Substitutions in a nanobody designed against a cystatin domain of potato multicystatin

Target, a cystatin domain of Solanum tuberosum multicystatin: KTGGIINVPNPNSPEFQDLARFAVQDYNNTQNAHLEFVENLNVKEQLVSGMMYYITLAATDAGNKKEYEAKIWVKEWEDFKKVIDFKLVGNDSAK

Starting nanobody (VHH): QVQLQESGGGLVQPGGSLRLSCAASGSISSVDSVGWYRQAPGKQREPVAISRLGGTLHYAEPVKGRFTISRDNAQNKVYLQMNSLKPEDTAVYYCWLFNYARGINSWGQGTQVTVSS

The predicted pose of the binder on its target:
Amino acid sequence: KTGGIINVPNPNSPEFQDLARFAVQDYNNTQNAHLEFVENLNVKEQLVSGMMYYITLAATDAGNKKEYEAKIWVKEWEDFKKVIDFKLVGNDSAK
Amino acid sequence: QVQLQESGGGLVQPGGSLRLSCAASGSISSVDSVGWYRQAPGKQREPVAISRLGGTLHYAEPVKGRFTISRDNAQNKVYLQMNSLKPEDTAVYYCWLFNYARGINSWGQGTQVTVSS
Repeated sequence: KTGGIINVPNPNSPEFQDLARFAVQDYNNTQNAHLEFVENLNVKEQLVSGMMYYITLAATDAGNKKEYEAKIWVKEWEDFKKVIDFKLVGNDSAK
Repeated sequence: QVQLQESGGGLVQPGGSLRLSCAASGSISSVDSVGWYRQAPGKQREPVAISRLGGTLHYAEPVKGRFTISRDNAQNKVYLQMNSLKPEDTAVYYCWLFNYARGINSWGQGTQVTVSS
């Protein structure tokens, strides 16, 4: 019932940056956290009942740049979006 | 706003073919996505085929290999070629056009496709 997962060629277009900011804000609100969005590193999309977006993004946590994965479900016909999952996946980027 | 009008629906036997057309009142060449959704009785509207700016095509799994989305940017039309039709393809088919920066999220009025013996 689901399509294949396909890389998006411009992960930092305004659309995908705003989607990532939505996910970061949702995480901050639900976890009482203070992440600050930096940039998208990769975006993948998958046709479901709508579009599922898999965004690898960088955000700072107390000044430390970390990598997160967000899974966001969008239904364009209902003006609906929901963060399905948001998790830390790496902070091994040397700074 | 861009207005969309579908045509080409109808009654067809299983195994048959139909070609849906969608005429847009404005340019489709620079929009982020054009596509087709469908809604069967008692079900939620679901995506069928989406053509993204840059050439990426998405097809719902039940229609892969049977349906083909295409477009004619000069005439501002989007097409859905539907082959090997099955009764489960029976639905109202909606044309969709989307552009994030311009705030466009436009839907046609729908065209009925009925696949029945």

The site combined helical residues of the target (Pro14, Glu15, Phe16, Asp18, Glu76, Trp77), strand residues (Glu45, Gln46, Leu47, Met51, Tyr53, Asp79), the N-terminal stretch and the Val48–Gly50 loop. It thus offered several carboxylates alongside nonpolar patches. All structures and outcomes below were computed, and none was measured in the laboratory.

Numbering is sequential along each chain and follows no antibody scheme. Residues belong to the nanobody unless identified as the target's. Each mutant was made from, and compared with, the best design up to that point, called the parent sequence.

1. Tyr100Ala. In CDR3, Tyr100 lay against target Pro14, Glu15 and Asp18 and hydrogen-bonded to the last. The substitution was expected to hurt greatly, and the mutant could not be placed reliably on the target. A methyl group presumably could not cover the helical surface that the ring had spanned.

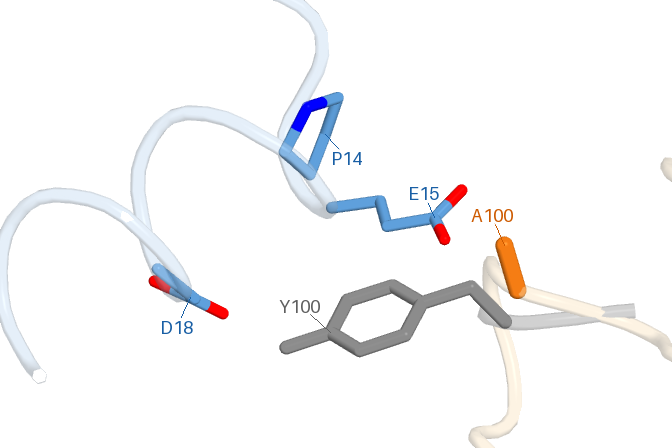
Tyr100Ala laid onto the parent pose near target Pro14, Glu15 and Asp18, with the old side chain gray, the new one orange and target residues blue. Dashes in these pictures mark polar contacts in a single prediction; some don't hold up in repeat predictions, and the text doesn't count them.

2. Asp32Pro/Ile50Thr. Asp32 in CDR1 sat near the like charge of target Glu15, while Ile50 in CDR2 grazed target Leu47 and Met51. Together the substitutions were expected to hurt severely, leaving the binding mode uncertain. Proline may have distorted CDR1, or threonine may have been too polar for its neighbors; the two effects were not separated.

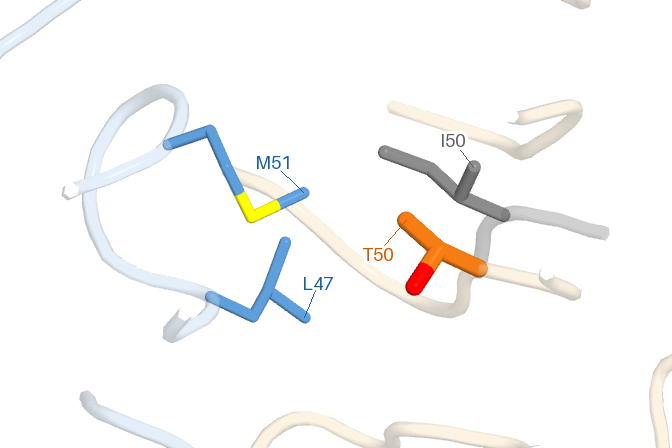
Ile50Thr with target Leu47 and Met51.

3. Phe98Ile. The ring of Phe98 in CDR3 rested on target Glu15. Isoleucine was expected to hurt badly, and no dependable complex emerged. Hydrophobicity alone was apparently insufficient, perhaps because a branched chain fitted less well than a flat ring.

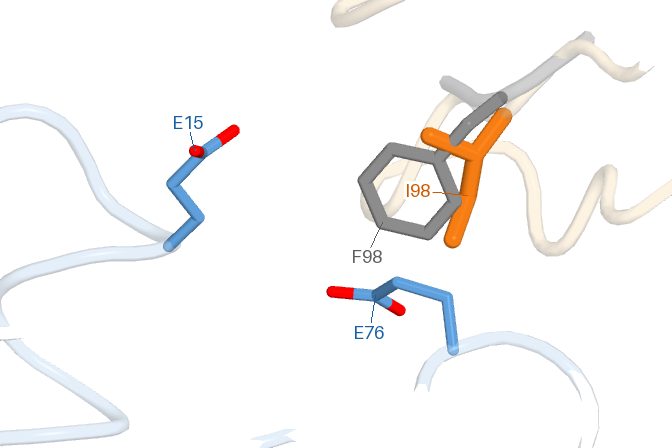
Phe98Ile with target Glu15 and Glu76.

4. Asp32Asn. This substitution exchanged the carboxylate near target Glu15 for an amide of similar size. It was expected to help, and the mutant became the parent sequence. Asn32 touched and hydrogen-bonded to target Glu15. Arg52 gained a salt bridge to the same glutamate, closer contact with target Glu45 and a hydrogen bond to target Tyr53, although framework Arg45 lost contact with target Trp77. Replacing a repulsion with a hydrogen bond probably let this part of the interface settle.

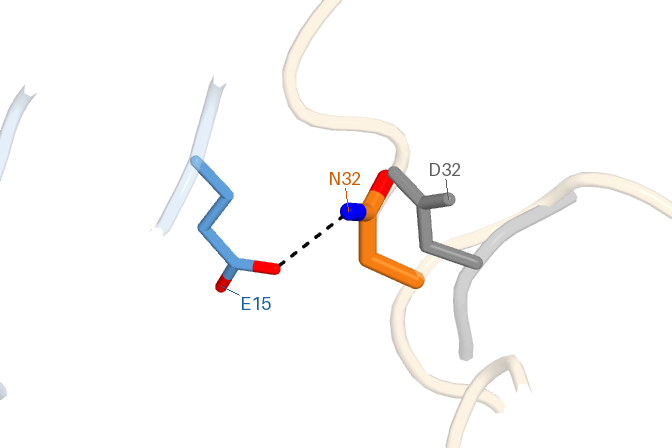
Asp32Asn with target Glu15.

5. Tyr100Asn. Asparagine replaced the ring that covered target Pro14, Glu15 and Asp18. The change was expected to hurt. Asn100 made no lasting contact, Arg52 no longer lay closely against target Glu45, and Asn105 lost its hydrogen bond to the backbone of target Glu76. Although an amide can donate hydrogen bonds, this one was probably too short to reach the helix.

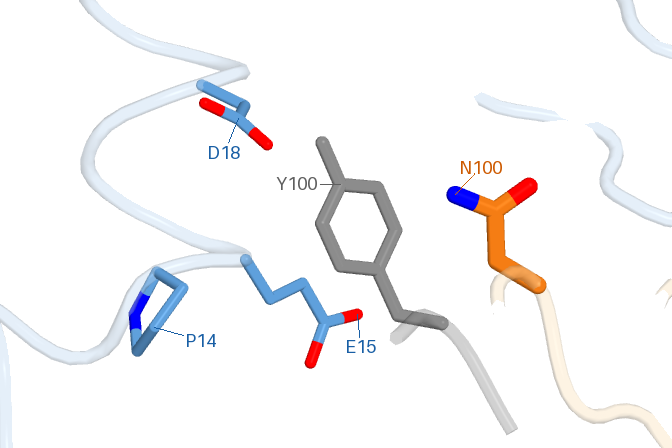
Tyr100Asn with target Pro14, Glu15 and Asp18.

6. Tyr100Ile. The same tyrosine, with its helix contacts and hydrogen bond to target Asp18, was changed to an aliphatic residue. This was expected to hurt considerably. Ile100 also failed to engage the target consistently, suggesting that the position needed the reach and broad face of a ring.

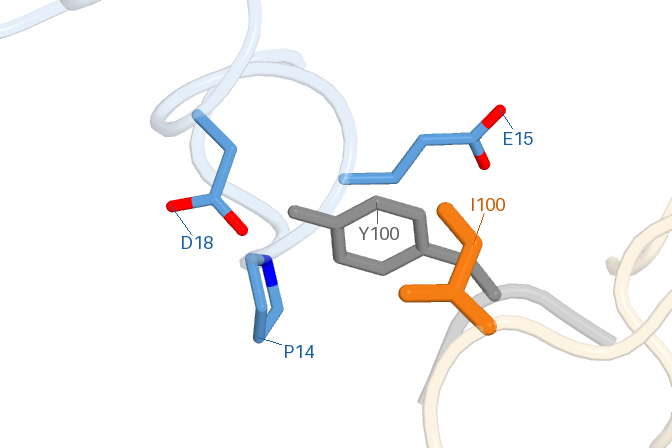
Tyr100Ile with target Pro14, Glu15 and Asp18.

7. Arg52Tyr. Arg52 in CDR2 formed salt bridges with target Glu15 and Glu45 and a hydrogen bond with target Tyr53. Tyrosine was expected to hurt greatly, and the position of the nanobody became uncertain. A neutral ring presumably could not replace a cation between two carboxylates.

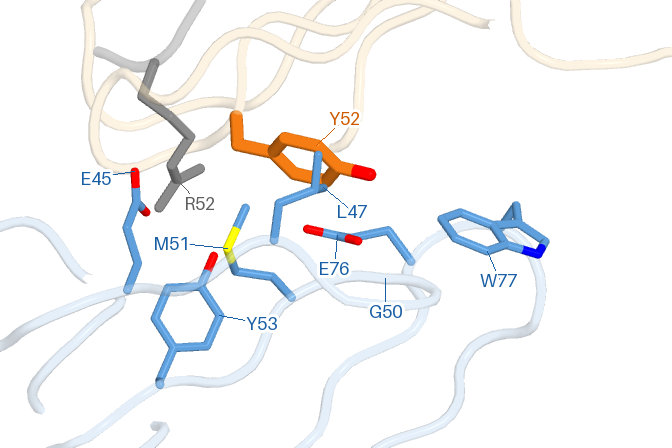
Arg52Tyr with surrounding target residues, including Glu45, Met51 and Tyr53.

8. Asn32Leu/Arg52Ser. Both original residues bound target Glu15, and Arg52 also held target Glu45 and Tyr53. The pair was expected to hurt severely and gave no trustworthy arrangement of the chains. Leucine cannot hydrogen-bond through its side chain and serine is short and uncharged, so either could have disrupted this polar network.

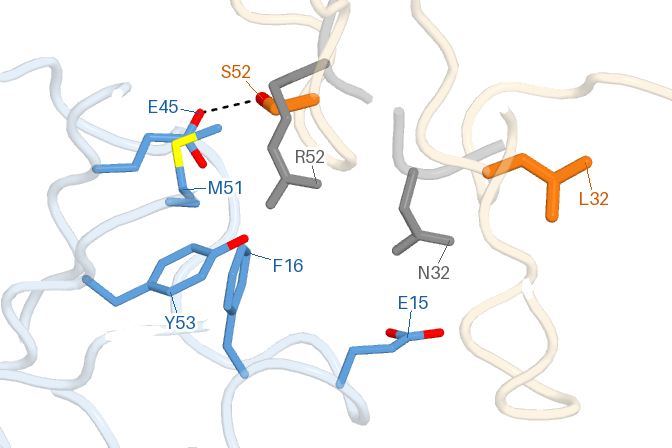
Asn32Leu/Arg52Ser with target Glu15, Phe16, Glu45, Met51 and Tyr53.

9. His58Val. His58 in CDR2 nestled among target Ile6, Glu45, Leu47 and Met51, hydrogen-bonding to the glutamate. With valine, which was expected to hurt badly, the complex was poorly defined. The imidazole probably served both the nonpolar residues and the carboxylate, whereas valine offered less surface and no polar group.

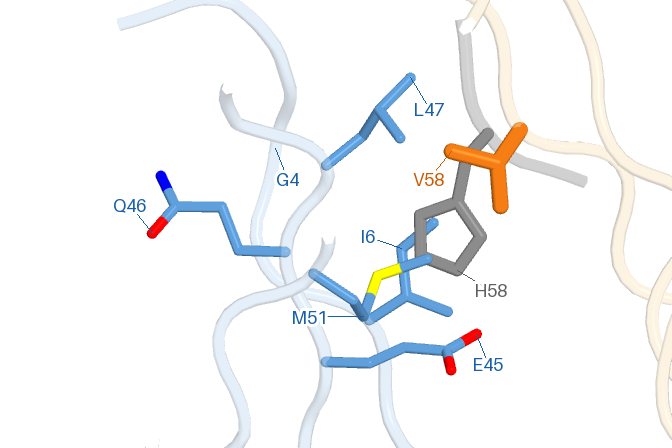
His58Val with nearby target residues, including Ile6, Glu45, Leu47 and Met51.

10. Arg52Lys/Leu57Val. Arg52 linked target Glu15, Glu45 and Tyr53, while Leu57 in CDR2 only brushed target Ile6. The combination was expected to hurt. Lys52 kept the salt bridge to target Glu45 and the hydrogen bond to target Tyr53 but lost the bridge to target Glu15; Val57 remained peripheral. A single amine may have been unable to span both glutamates as the guanidinium had, though a contribution from Val57 could not be excluded.

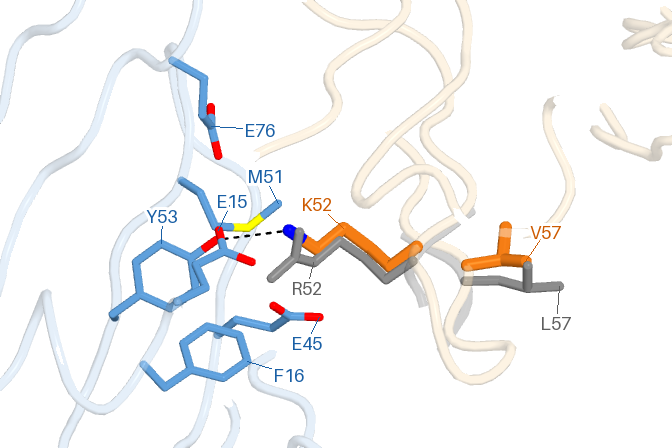
Arg52Lys/Leu57Val with nearby target residues, including Glu15, Glu45 and Tyr53.

11. His58Tyr. A larger ring replaced the histidine that contacted target Ile6, Leu47 and Met51 and hydrogen-bonded to target Glu45. This was expected to hurt greatly, and no reliable binding mode was found. Tyrosine may have crowded the site or misplaced its hydroxyl. Taken with valine, it suggested a need for both the size and the hydrogen-bonding geometry of histidine.

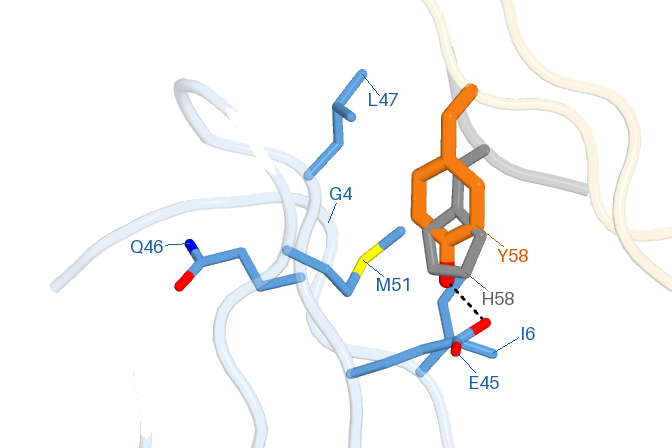
His58Tyr with nearby target residues, including Ile6, Glu45, Leu47 and Met51.

12. Tyr100Trp. An indole replaced the phenol lying over target Pro14, Glu15 and Asp18. The substitution was expected to help and was carried into the parent sequence. Trp100 retained all three contacts without the hydrogen bond to target Asp18, and Thr56 in CDR2 gained contact with target Val8. Broad aromatic coverage therefore seemed to matter more than the hydroxyl, consistent with the alanine, asparagine and isoleucine mutants.

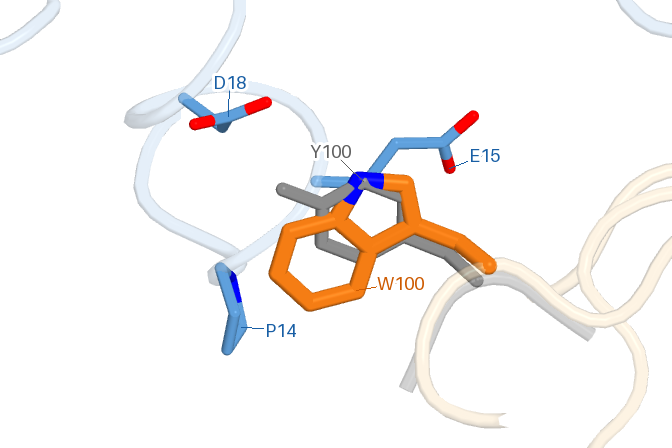
Tyr100Trp with target Pro14, Glu15 and Asp18.

13. Tyr59Asn/Phe98His. Tyr59 in CDR2 lightly touched target Gly3 and Leu47, and Phe98 now rested against target Glu76. These substitutions were expected to hurt. Asn59 kept the marginal contacts, and His98 stayed on target Glu76 and added a hydrogen bond to it. However, Thr56 lost contact with target Val8, and Asn105 with target Trp77. The new bond evidently did not offset the costs, which could not be assigned to either substitution.

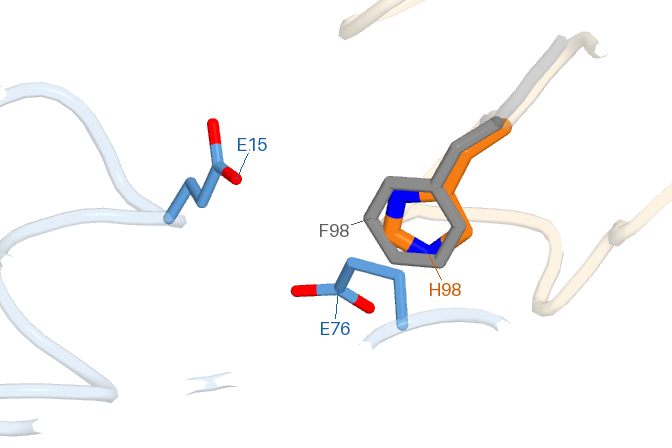
Phe98His with target Glu15 and Glu76.

14. Arg52Glu. This substitution reversed the charge of the residue bridging target Glu15 and Glu45. It was expected to hurt severely, and the mutant had no well-defined position on the target. A carboxylate placed between two others would probably be repelled by both.

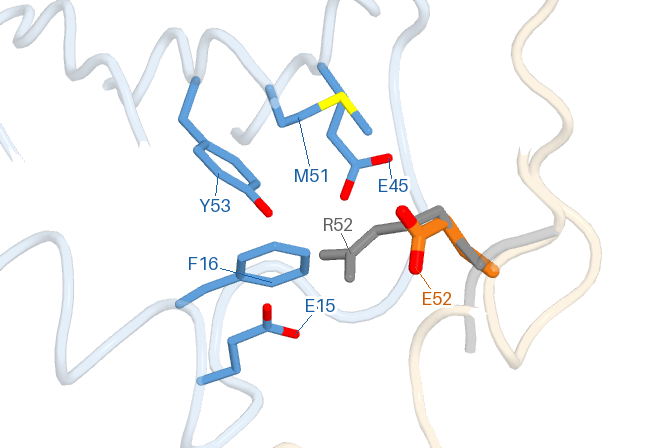
Arg52Glu laid onto the parent pose near target Glu15, Phe16, Glu45, Met51 and Tyr53.

15. Arg52Gly. Here the side chain that bound target Glu15, Glu45 and Tyr53 was removed altogether. Glycine, too, was expected to hurt greatly and left the complex unresolved. Since no negative charge had been added, losing the arginine's interactions appeared sufficient, although greater backbone flexibility may have contributed.

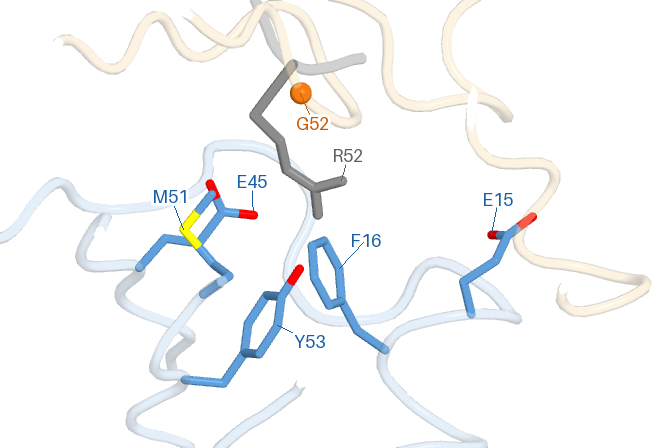
Arg52Gly with target Glu15, Phe16, Glu45, Met51 and Tyr53.

16. Asn32Arg. A long cation replaced the amide hydrogen-bonded to target Glu15. The change was expected to hurt considerably. Arg32 nevertheless formed a salt bridge with that glutamate, and framework Pro47 gained contact with target Ser49, while Thr56 lost target Val8. These contacts did not explain so large a penalty. Possibly a second arginine crowded Arg52, which already paired with target Glu15.

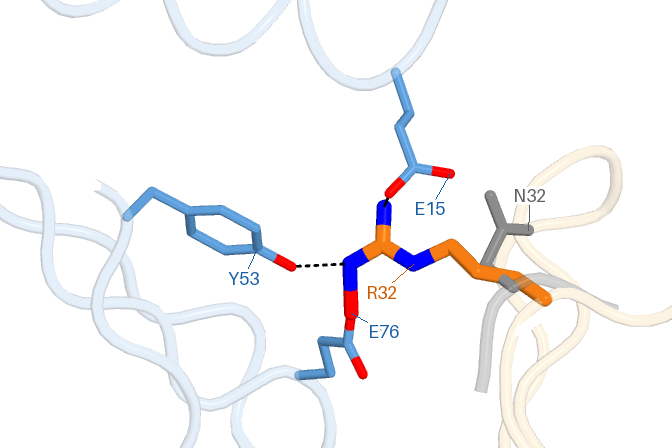
Asn32Arg with target Glu15, Tyr53 and Glu76.

17. Asn32Asp/Asn105Phe. Asn32 hydrogen-bonded to target Glu15, while Asn105 in CDR3 bonded to the backbone of target Glu76 and touched target Trp77. This mutant was expected to hurt binding badly. Asp32 restored the like-charge encounter, and Phe105 lay against target Glu76 and Trp77 without the hydrogen bond. Thr56 lost target Ile6 and Val8, and Arg52 loosened against target Glu45. Mutant 4 implicated the aspartate, but the effect of phenylalanine alone remained unknown.

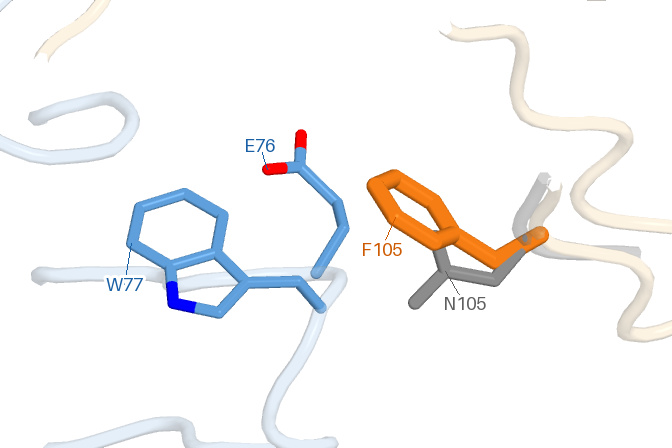
Asn105Phe with target Glu76 and Trp77.

18. Asn99Phe/Asn105Lys. Asn99 in CDR3 had no persistent target contact, whereas Asn105 engaged target Trp77 and the backbone of target Glu76. The pair was expected to help, and both substitutions were kept. Lys105 gave up the tryptophan contact but preserved the backbone hydrogen bond and formed a salt bridge with target Asp79. Phe99 still made no regular contact. The new ion pair was a plausible cause, although an indirect effect of Phe99 on the loop was not ruled out.

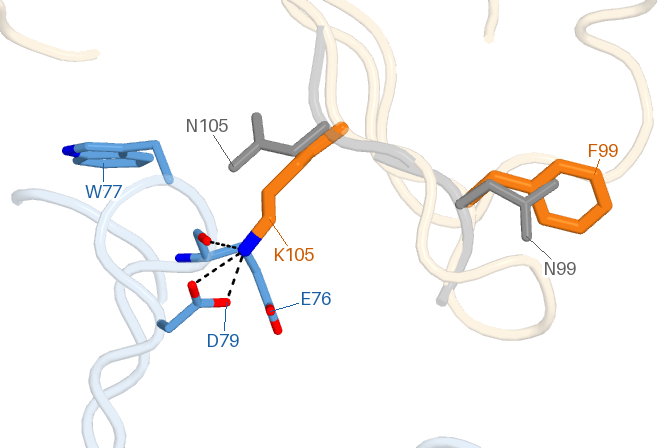
Asn99Phe/Asn105Lys with target Glu76, Trp77 and Asp79.

The best design overall was Asp32Asn/Asn99Phe/Tyr100Trp/Asn105Lys. It had a confidently modelled interface and was expected to be far better than the starting nanobody.

Final nanobody: QVQLQESGGGLVQPGGSLRLSCAASGSISSVNSVGWYRQAPGKQREPVAISRLGGTLHYAEPVKGRFTISRDNAQNKVYLQMNSLKPEDTAVYYCWLFFWARGIKSWGQGTQVTVSS

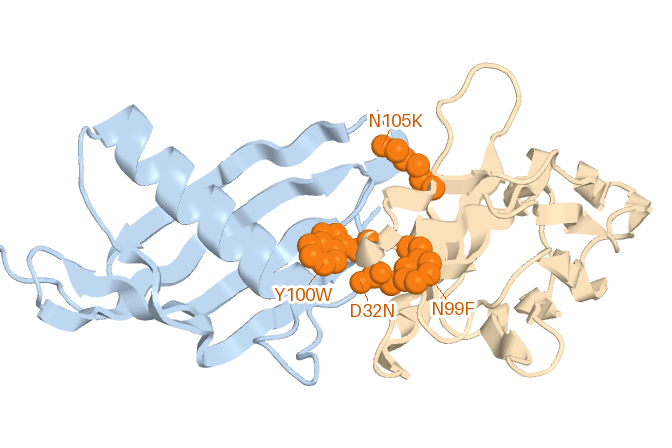
The final complex, with the target pale blue, the nanobody pale orange and side chains differing from the start shown as orange spheres.

The predictions favored a binder that met the target's carboxylates with precisely placed partners: arginine at 52 between target Glu15 and Glu45, a small neutral amide at 32 beside target Glu15, and histidine at 58, where target Glu45 bordered a nonpolar patch. Lysine at 105, reaching target Asp79, was favored in combination with Phe99. Aromatic rings were preferred at 100, ideally tryptophan over target Pro14, Glu15 and Asp18, and at 98, where phenylalanine met target Glu76. Tyr37, Trp96 and Trp107 against target Trp77, and Pro47 and Ile50 against target Leu47, supplied further nonpolar contact, but none was varied alone. The predictions argued against acidic residues at 32 or 52, loss of the guanidinium at 52, nonaromatic residues at 98 or 100, and valine or tyrosine at 58. They also disfavored arginine at 32, so added positive charge was not automatically beneficial, even against this acidic site.